Client: The target is a DUF1488 domain-containing protein: MPLTRGRIGGYDSERMAFGFTMLNGDQTVECQISDAAMDELAGTRGTPSIARQGQFVALRDVIEQIASGIFDSGPLVKGATIRIFTKHIPKQRS

The starting nanobody, numbered sequentially along its chain, is: QVQLVESGGGLVQAGDSLRLSCAASGRTDGVVSMGWFRQAPGKERERVASIYLRIGWTDYADSVKGRFTISRDNAKRTLYLQMNTLKPEDTAVYYCAARSLFEGMYWGQGTQVTVSS

Co-folded model of the target and the binder:
């Protein structure tokens, strides 16, 4: 069952990642995308933390699609955060 | 600043095919996705298809899946929408759109597609 859109979260400086939520029915699924993964997806480098929300909003649909793919591909421990790293970003087209 | 110019609309019969083009010019280096939207009279504008430029992923509205194909030619900075098996309910003004990193959406002026039964 595909996840549906939740809320935009905020930047997590300890993990160097941007947080957001998705929904599995009534259940909130916590998600994060790492700085490196978001830059790879955007084609940017060194994006400052204050710009990460704008970057996320611009890429939100594809980031959420990646998160849904991770959710669908294997069982997660209940309540575990979905974490998107560079290994989850599809191969670039040049 | 991005300029988008659509072409290829027209009047066709149900079951026909039509290919829309969108030429992009200006500063396109910040564009992360492009897409096609449509608006029929009396209805809200709806997303038809989108493509994420760096990874090539596409996404389609359910109403057009299997009939429409989005693609682009990077060398020509041109976005295409191949519309097969057209139906009267596909009648709308079709808009090309580009989403820029941090600058929001750019829109073309639209091209009319009319599908007669």
């Amino acid at each position: 069952m595909p996840l549906t859109r939740g809320r935009i979260g905020g930047y997590d400086s300890e993990r160097m990642a941007f947080g957001f939520t998705m929904l599995n029915g009534d259940q909130t699924v916590e998600c994060q995308i790492s700085d490196a993964a978001m830059d790879e997806l955007a084609g940017t480098r060194g994006t400052p933390s204050i710009a990460r929300q704008g970057q996320f909003v611009a890429l939100r649909d594809v980031i959420e699609q990646i998160a849904s793919g991770i959710f669908d591909s294997g069982p997660l421990v209940k309540g575990a955060t979905i974490r998107i790293f560079t290994k989850h970003i599809p191969k670039q087209r040049s | 600043q991005v300029q988008l110019v659509e072409s290829g609309g027209g009047l066709v019969q149900a079951g026909d095919s039509l290919r829309l083009s969108c030429a992009a010019s200006g500063r396109t280096d910040g564009v992360v996705s492009m897409g096609w939207f449509r608006q029929a009279p009396g209805k809200e504008r709806e997303r038809v298809a989108s493509i994420y430029l760096r990874i090539g992923w596409t996404d389609y509205a359910d109403s057009v899946k299997g009939r429409f194909t989005i693609s682009r030619d990077n060398a020509k900075r041109t976005l295409y929408l191949q519309m097969n098996t057209l139906k009267p309910e596909d009648t709308a003004v079709y808009y090309c759109a580009a989403r820029s990193l941090f600058e929001g959406m750019y829109w073309g002026q639209g091209t009319q597609v009319t599908v007669s039964s």

Consultant: All structures and effects discussed here come from computation, not from experiment.

Client: Is the M34L/I55V mutant predicted to bind the target more strongly?

Consultant: No, it appears to bind far more weakly, and cannot be placed reliably on the target. In the parent, our best design so far, CDR2 residue Ile55 rests against target Leu41 and Pro90, while Met34 in CDR1 makes no lasting contact. Valine may be too short for that hydrophobic patch, though either mutation could be responsible.

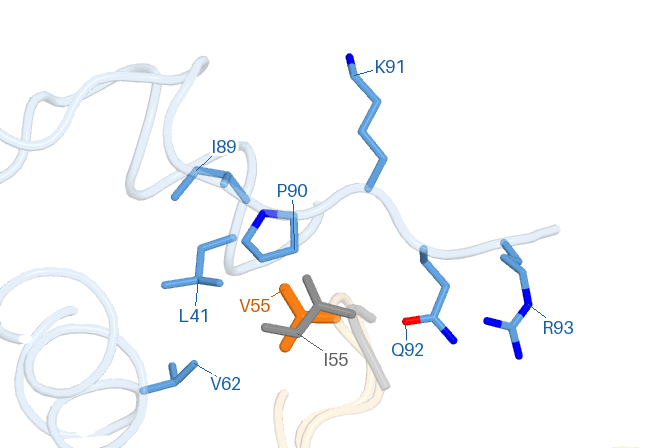
I55V near target Leu41 and Pro90, with the old side chain gray, the new one orange and target residues blue. These views use one predicted model apiece and draw its polar contacts as dashes; the text follows the consensus of the predictions, so the two can differ.

Client: How does V32S/I55L look for binding?

Consultant: Poor; predicted binding deteriorates sharply, with no dependable pose. The binder's Val32 lies against target Ala58 and Leu59, a nonpolar surface that probably suits serine badly. Leucine keeps the size of Ile55 but branches differently, which may also matter.

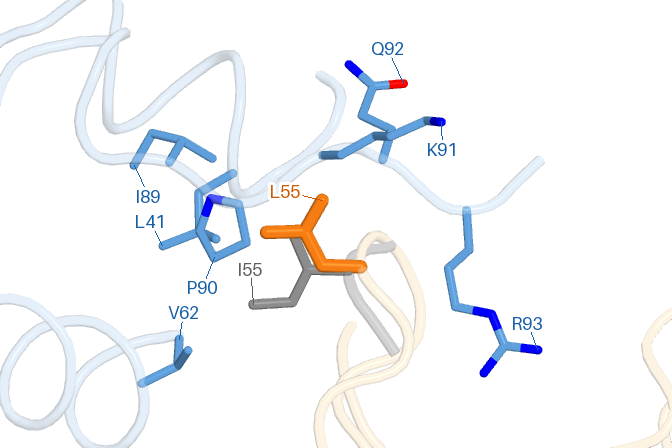
I55L near target Leu41 and Pro90, with the mutant laid onto the parent's pose.

Client: Can you tell me how binding shifts, if at all, with S100D/F102Q?

Consultant: It shifts downward in the prediction, and the pose becomes uncertain. In CDR3, Ser100 only grazes target Ala58 and Phe102 has no stable contact, so lost contacts explain little. The new polar side chains might disturb the loop itself.

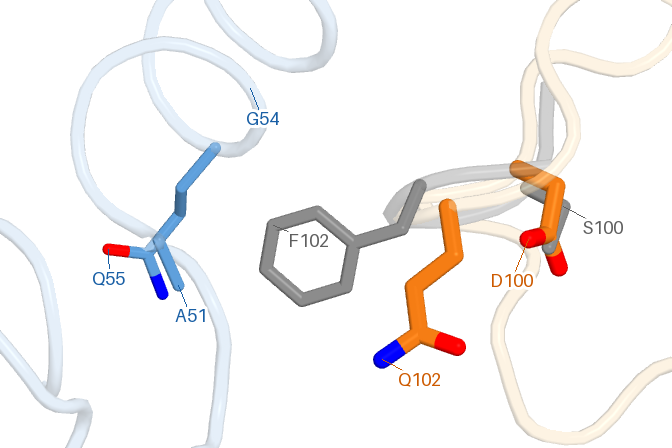
S100D and F102Q near target Ala51, Gly54 and Gln55.

Client: Is Y52F/L101V expected to increase affinity for the target?

Consultant: No; a decrease is expected, and no clear pose emerges. The binder's Tyr52 sits against target Val62, and its Leu101 against target Ala42 and Gln55. One mutation removes a hydroxyl and the other shortens a hydrophobic side chain, but their effects cannot be separated.

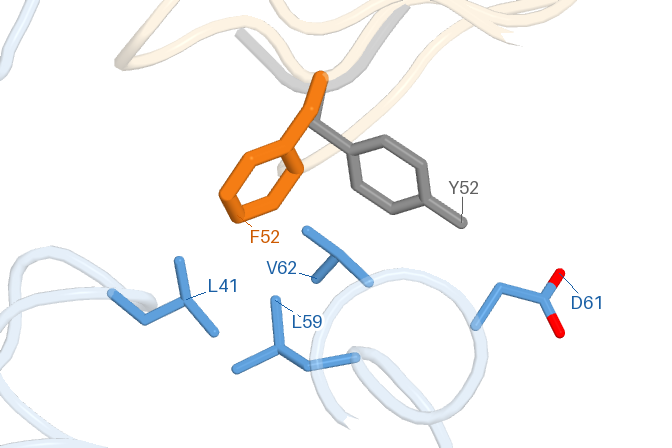
Y52F near target Leu59, Asp61 and Val62, with the mutant laid onto the parent's pose.

Client: Would S100I be preferred over the parent for engaging the target?

Consultant: No, the parent is predicted to bind far better, and the mutant finds no convincing position. Ser100 hardly reaches target Ala58, so I suspect that a bulky, branched residue here upsets the shape of CDR3.

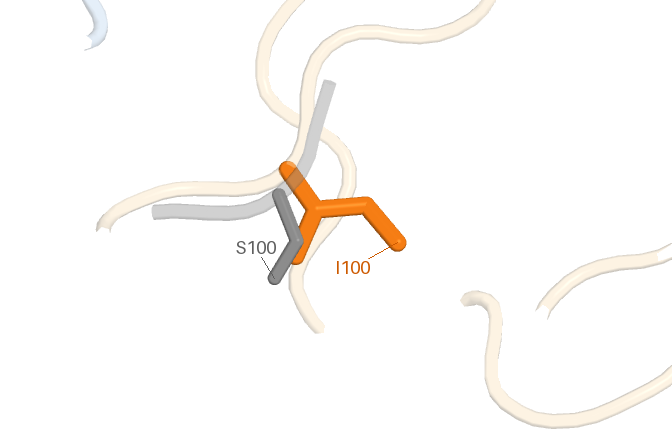
S100I, with no target residue close enough to be drawn.

Client: Is D59R/F102Y predicted to bind more strongly?

Consultant: Yes, it appears to bind more strongly, and it becomes the parent. Asp59 in CDR2 has no steady partner, whereas Arg59 forms a salt bridge with target Asp61. Tyr102, like the phenylalanine, makes no lasting contact. Removing a negative charge near a target aspartate plausibly helps, but neither mutation can be credited alone.

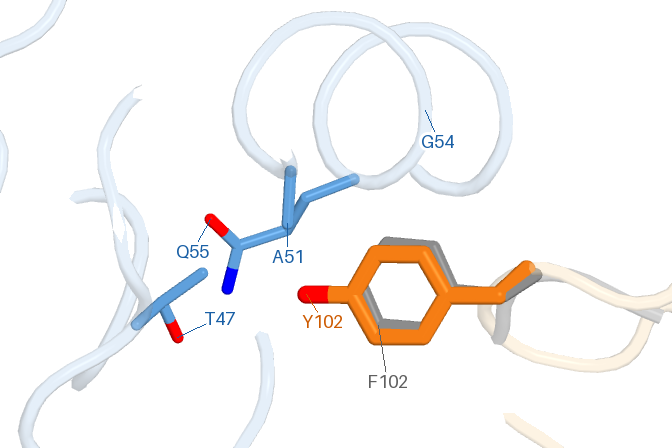
F102Y near target Thr47, Ala51, Gly54 and Gln55.

Client: How does R54M/L101F look for binding?

Consultant: Poor; modelled binding deteriorates and the binder changes pose. The parent's Arg54, in CDR2, hydrogen-bonds to target Gln92 and the backbone of Glu40, lies against Ala42 and Gly43, and pairs backbone to backbone with Arg93. Met54 instead meets target Asp61, Val62 and Gln65, its backbone hydrogen-bonding to Gln65. Binder residue 101 leaves target Gln55 for Arg5 and Asp61.

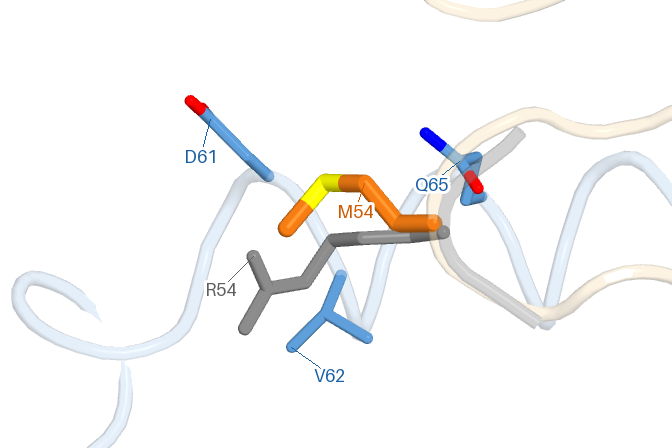
R54M near target Asp61, Val62 and Gln65, with the parent laid onto the new pose.

Client: How does binding shift, if at all, with R54M alone?

Consultant: It shifts downward in the model, and Met54 again relocates to target Asp61, Val62 and Gln65. This mutation is thus enough to move the binder. Methionine is long but lacks arginine's hydrogen-bond donors, which probably help hold the parent in place.

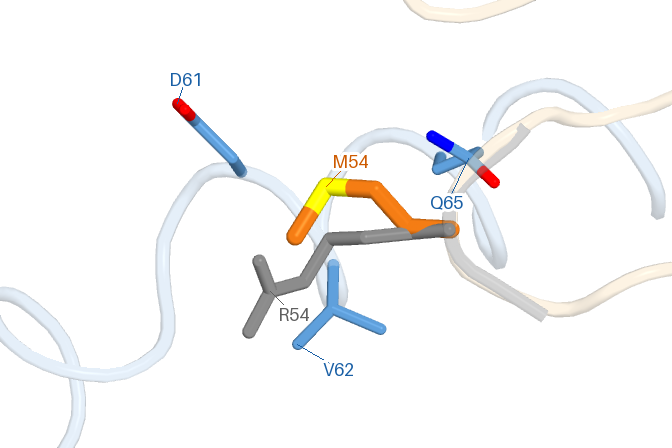
R54M beside target Asp61, Val62 and Gln65, with the parent laid onto the new pose.

Client: Is Y52I expected to increase affinity?

Consultant: No; a large decrease is expected, with no trustworthy pose. In this parent, Tyr52 hydrogen-bonds to target Asp61 and leans on both Asp61 and Val62. Isoleucine offers neither the ring nor the hydroxyl, so being hydrophobic seems insufficient here.

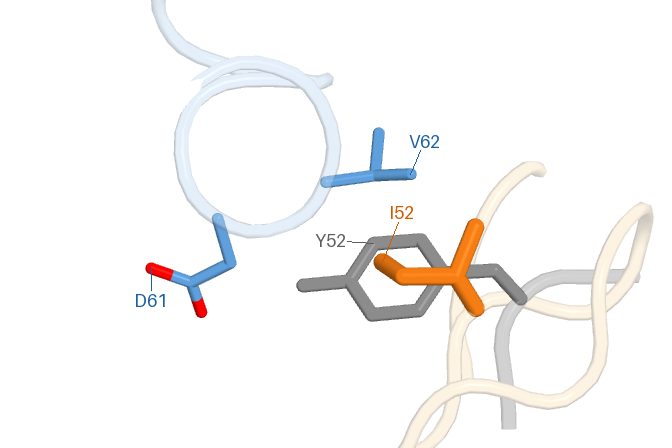
Y52I near target Asp61 and Val62.

Client: Would R54N be preferred over the parent?

Consultant: No, the parent is predicted to bind much better, and the mutant's placement is unresolved. Asparagine can donate hydrogen bonds, but it is uncharged and probably too short to link target Glu40 and Gln92 as arginine does.

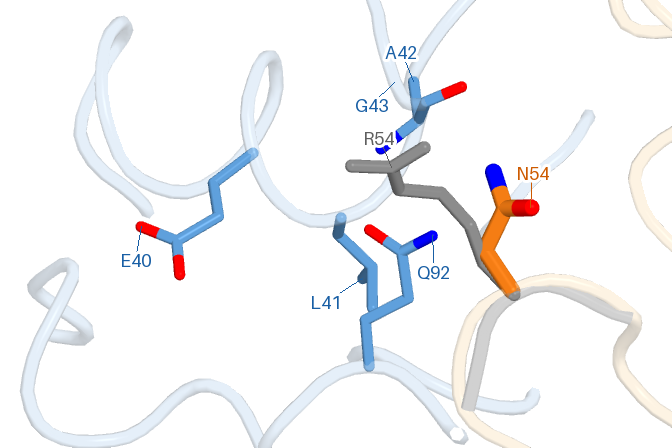
R54N near target Glu40, Gly43 and Gln92, with the mutant laid onto the parent's pose.

Client: Is R59Y/L101N predicted to bind more strongly?

Consultant: No, it appears comparable, though in a different pose, and the parent stays. Binder residue 59 gives up the salt bridge with target Asp61 and rests against Asp72. Binder residue 101 leaves target Gln55 to touch Arg5 and hydrogen-bond to Asp61. These new contacts may offset the lost ones, but they say little about the parent's site.

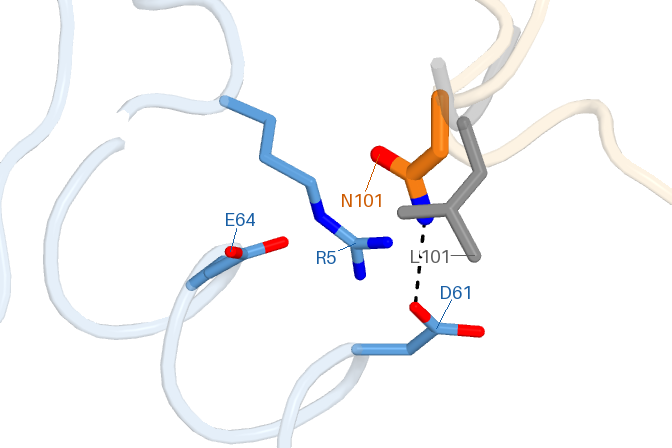
L101N near target Arg5, Asp61 and Glu64, with the parent laid onto the new pose.

Client: How does R54H/I55W look for binding?

Consultant: Poor; predicted binding falls steeply, and no pose is reliable. Histidine lacks the reach Arg54 uses toward target Glu40 and Gln92, while tryptophan may crowd the space Ile55 fills beside target Leu41 and Pro90. Either could account for the loss.

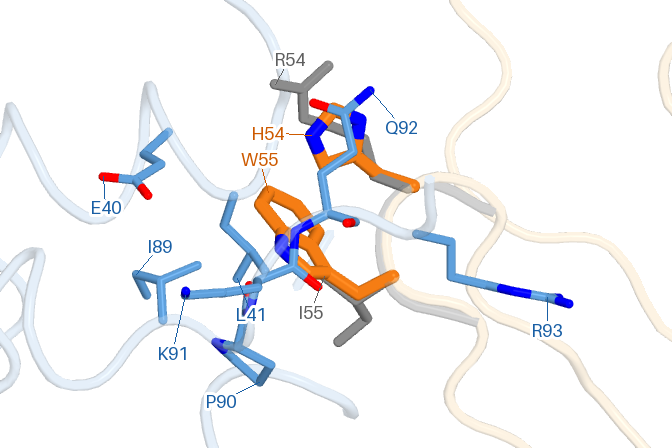
R54H and I55W near target Glu40, Leu41, Pro90 and Gln92, with the mutant laid onto the parent's pose.

Client: Could you tell me how binding shifts, if at all, with R54Q?

Consultant: It shifts far downward in the prediction, leaving the pose in doubt. Glutamine is polar and longer than asparagine, yet still cannot stand in for Arg54 beside target Glu40 and Gln92. Arginine's full length and charged tip both seem likely to matter.

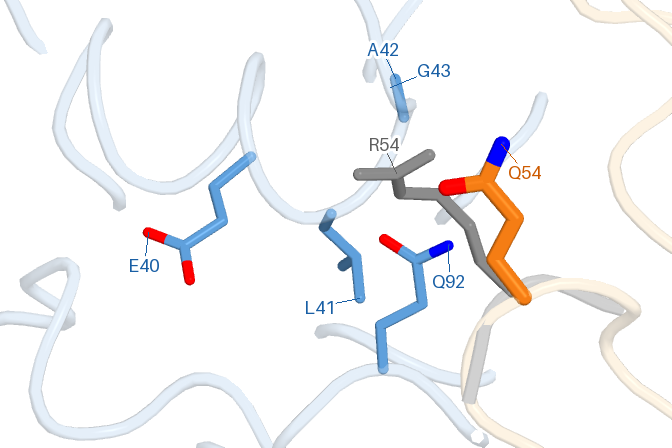
R54Q near target Glu40, Gly43 and Gln92, with the mutant laid onto the parent's pose.

Client: Is R59K expected to increase affinity?

Consultant: No; essentially no change is expected, so Arg59 stays. Lysine keeps the positive charge but only brushes target Asp61. The salt bridge therefore looks dispensable, and simply avoiding an acidic residue here may matter more.

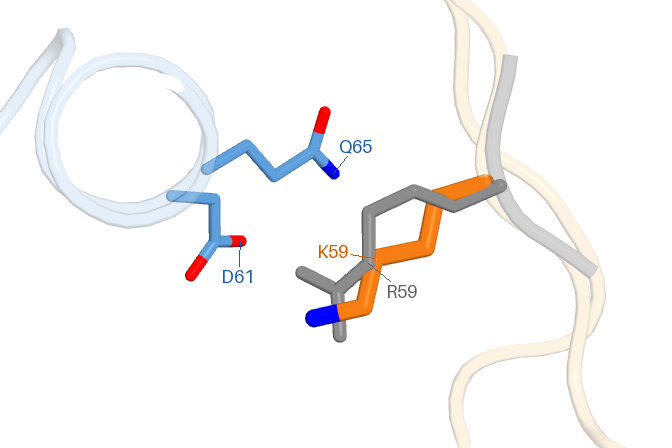
R59K near target Asp61 and Gln65.

Client: Would L101F alone be preferred over the parent?

Consultant: Yes, it is predicted to bind far better, and it becomes the parent. Leu101 touches target Gln55, while Phe101 keeps that contact and extends to Thr44 and Thr47. Elsewhere, binder Val32 gains target Ala42, Arg54 gains Leu41, and Ile55 gains Val62. The broad ring seems to fill spare room and seat the binder more snugly, a benefit not seen in the altered pose with R54M.

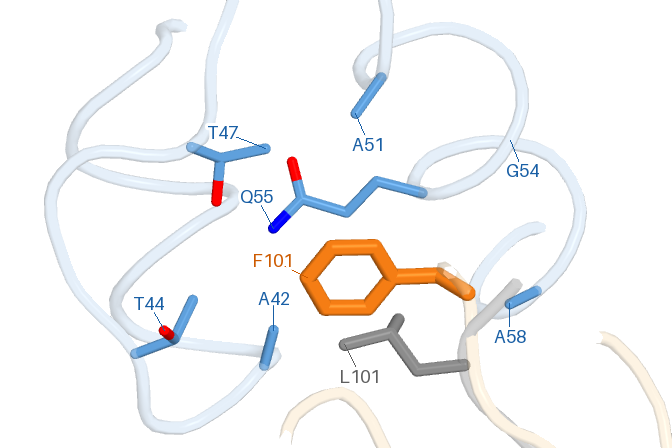
L101F near target Thr44, Thr47 and Gln55.

Client: Is R54N/R99K predicted to bind more strongly?

Consultant: No, it appears to bind far more weakly. Asn54 keeps the hydrogen bond to the target's Glu40 backbone and the contact with Gly43, but loses Leu41 and the bond to Gln92. Lys99 in CDR3 rests on target Ala58 just as Arg99 does. R54N is the likelier cause, since it also fares badly alone.

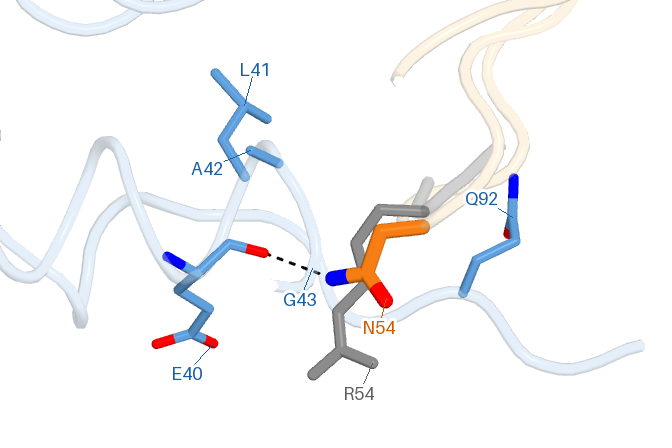
R54N near target Glu40, Leu41, Gly43 and Gln92.

Client: How does R54G look for binding?

Consultant: Poor; computed binding drops heavily, with no settled pose. Glycine removes the whole side chain that reaches among target Glu40, Leu41, Gly43 and Gln92, and may loosen CDR2 as well. Even with Phe101 present, the binder seems to depend on Arg54.

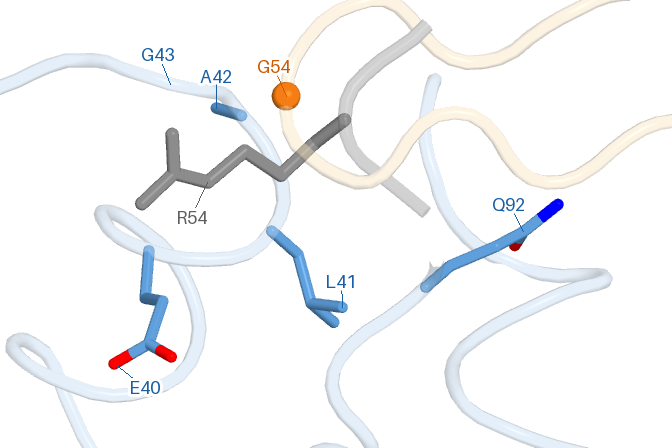
R54G near target Glu40, Leu41, Gly43 and Gln92.

Client: How does binding shift, if at all, with G56N/Y102T?

Consultant: It shifts strongly downward in the model, and the binder cannot be positioned with confidence. In this parent, Tyr102 rests on target Ala51, which threonine may not reach. Gly56 in CDR2 only skims target Arg93, but its flexibility could be important to the loop. Either mutation may be at fault.

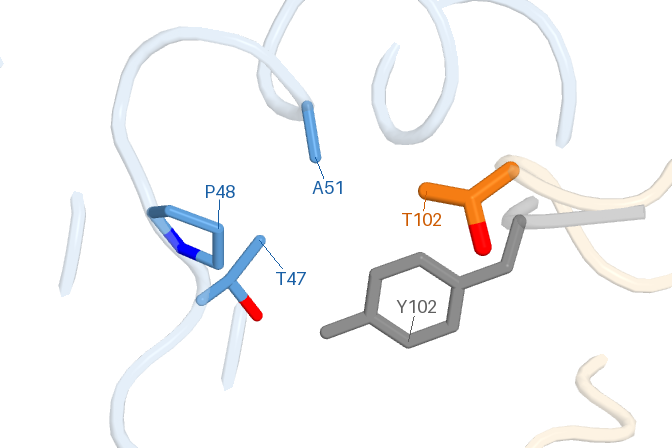
Y102T near target Thr47, Pro48 and Ala51, with the mutant laid onto the parent's pose.

Client: Which design comes out best overall?

Consultant: The one carrying D59R/L101F/F102Y. It is predicted to bind far better than the starting nanobody, although its modelled interface is only moderately confident.

Its sequence is: QVQLVESGGGLVQAGDSLRLSCAASGRTDGVVSMGWFRQAPGKERERVASIYLRIGWTRYADSVKGRFTISRDNAKRTLYLQMNTLKPEDTAVYYCAARSFYEGMYWGQGTQVTVSS

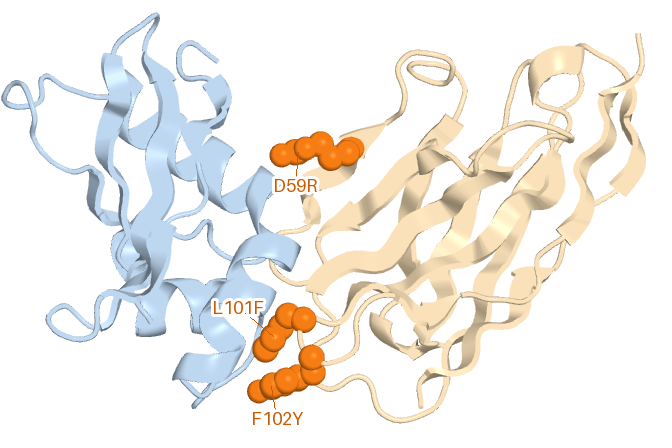
The whole final complex, with the target pale blue, the binder pale orange and the side chains that differ from the start as orange spheres.

Client: What does this target want from a binder?

Consultant: The predictions favor arginine at binder position 54, hydrogen-bonding to target Gln92 and the Glu40 backbone. Around it they favor a hydrophobic and aromatic surface: binder Val32 on target Ala42, Ala58 and Leu59; Tyr52 on Leu59 and Val62; and Ile55 on Leu41, Val62 and Pro90. Binder Trp57, never varied, covers target Val62, Gln65, Ile66 and Pro90.

In CDR3, the clearest predicted gain comes from phenylalanine at 101, against target Thr44, Thr47 and Gln55, with binder Tyr102 on target Ala51 and Arg99 on Ala58. Binder position 59 accepts arginine or lysine and makes no steady contact in the final model.

The predictions disfavor every replacement tried for binder Arg54, as well as isoleucine at 52 or 100. Changing Val32, Ile55 or Gly56, or putting a nonaromatic residue at 102, also looks risky, though that evidence comes only from paired mutations.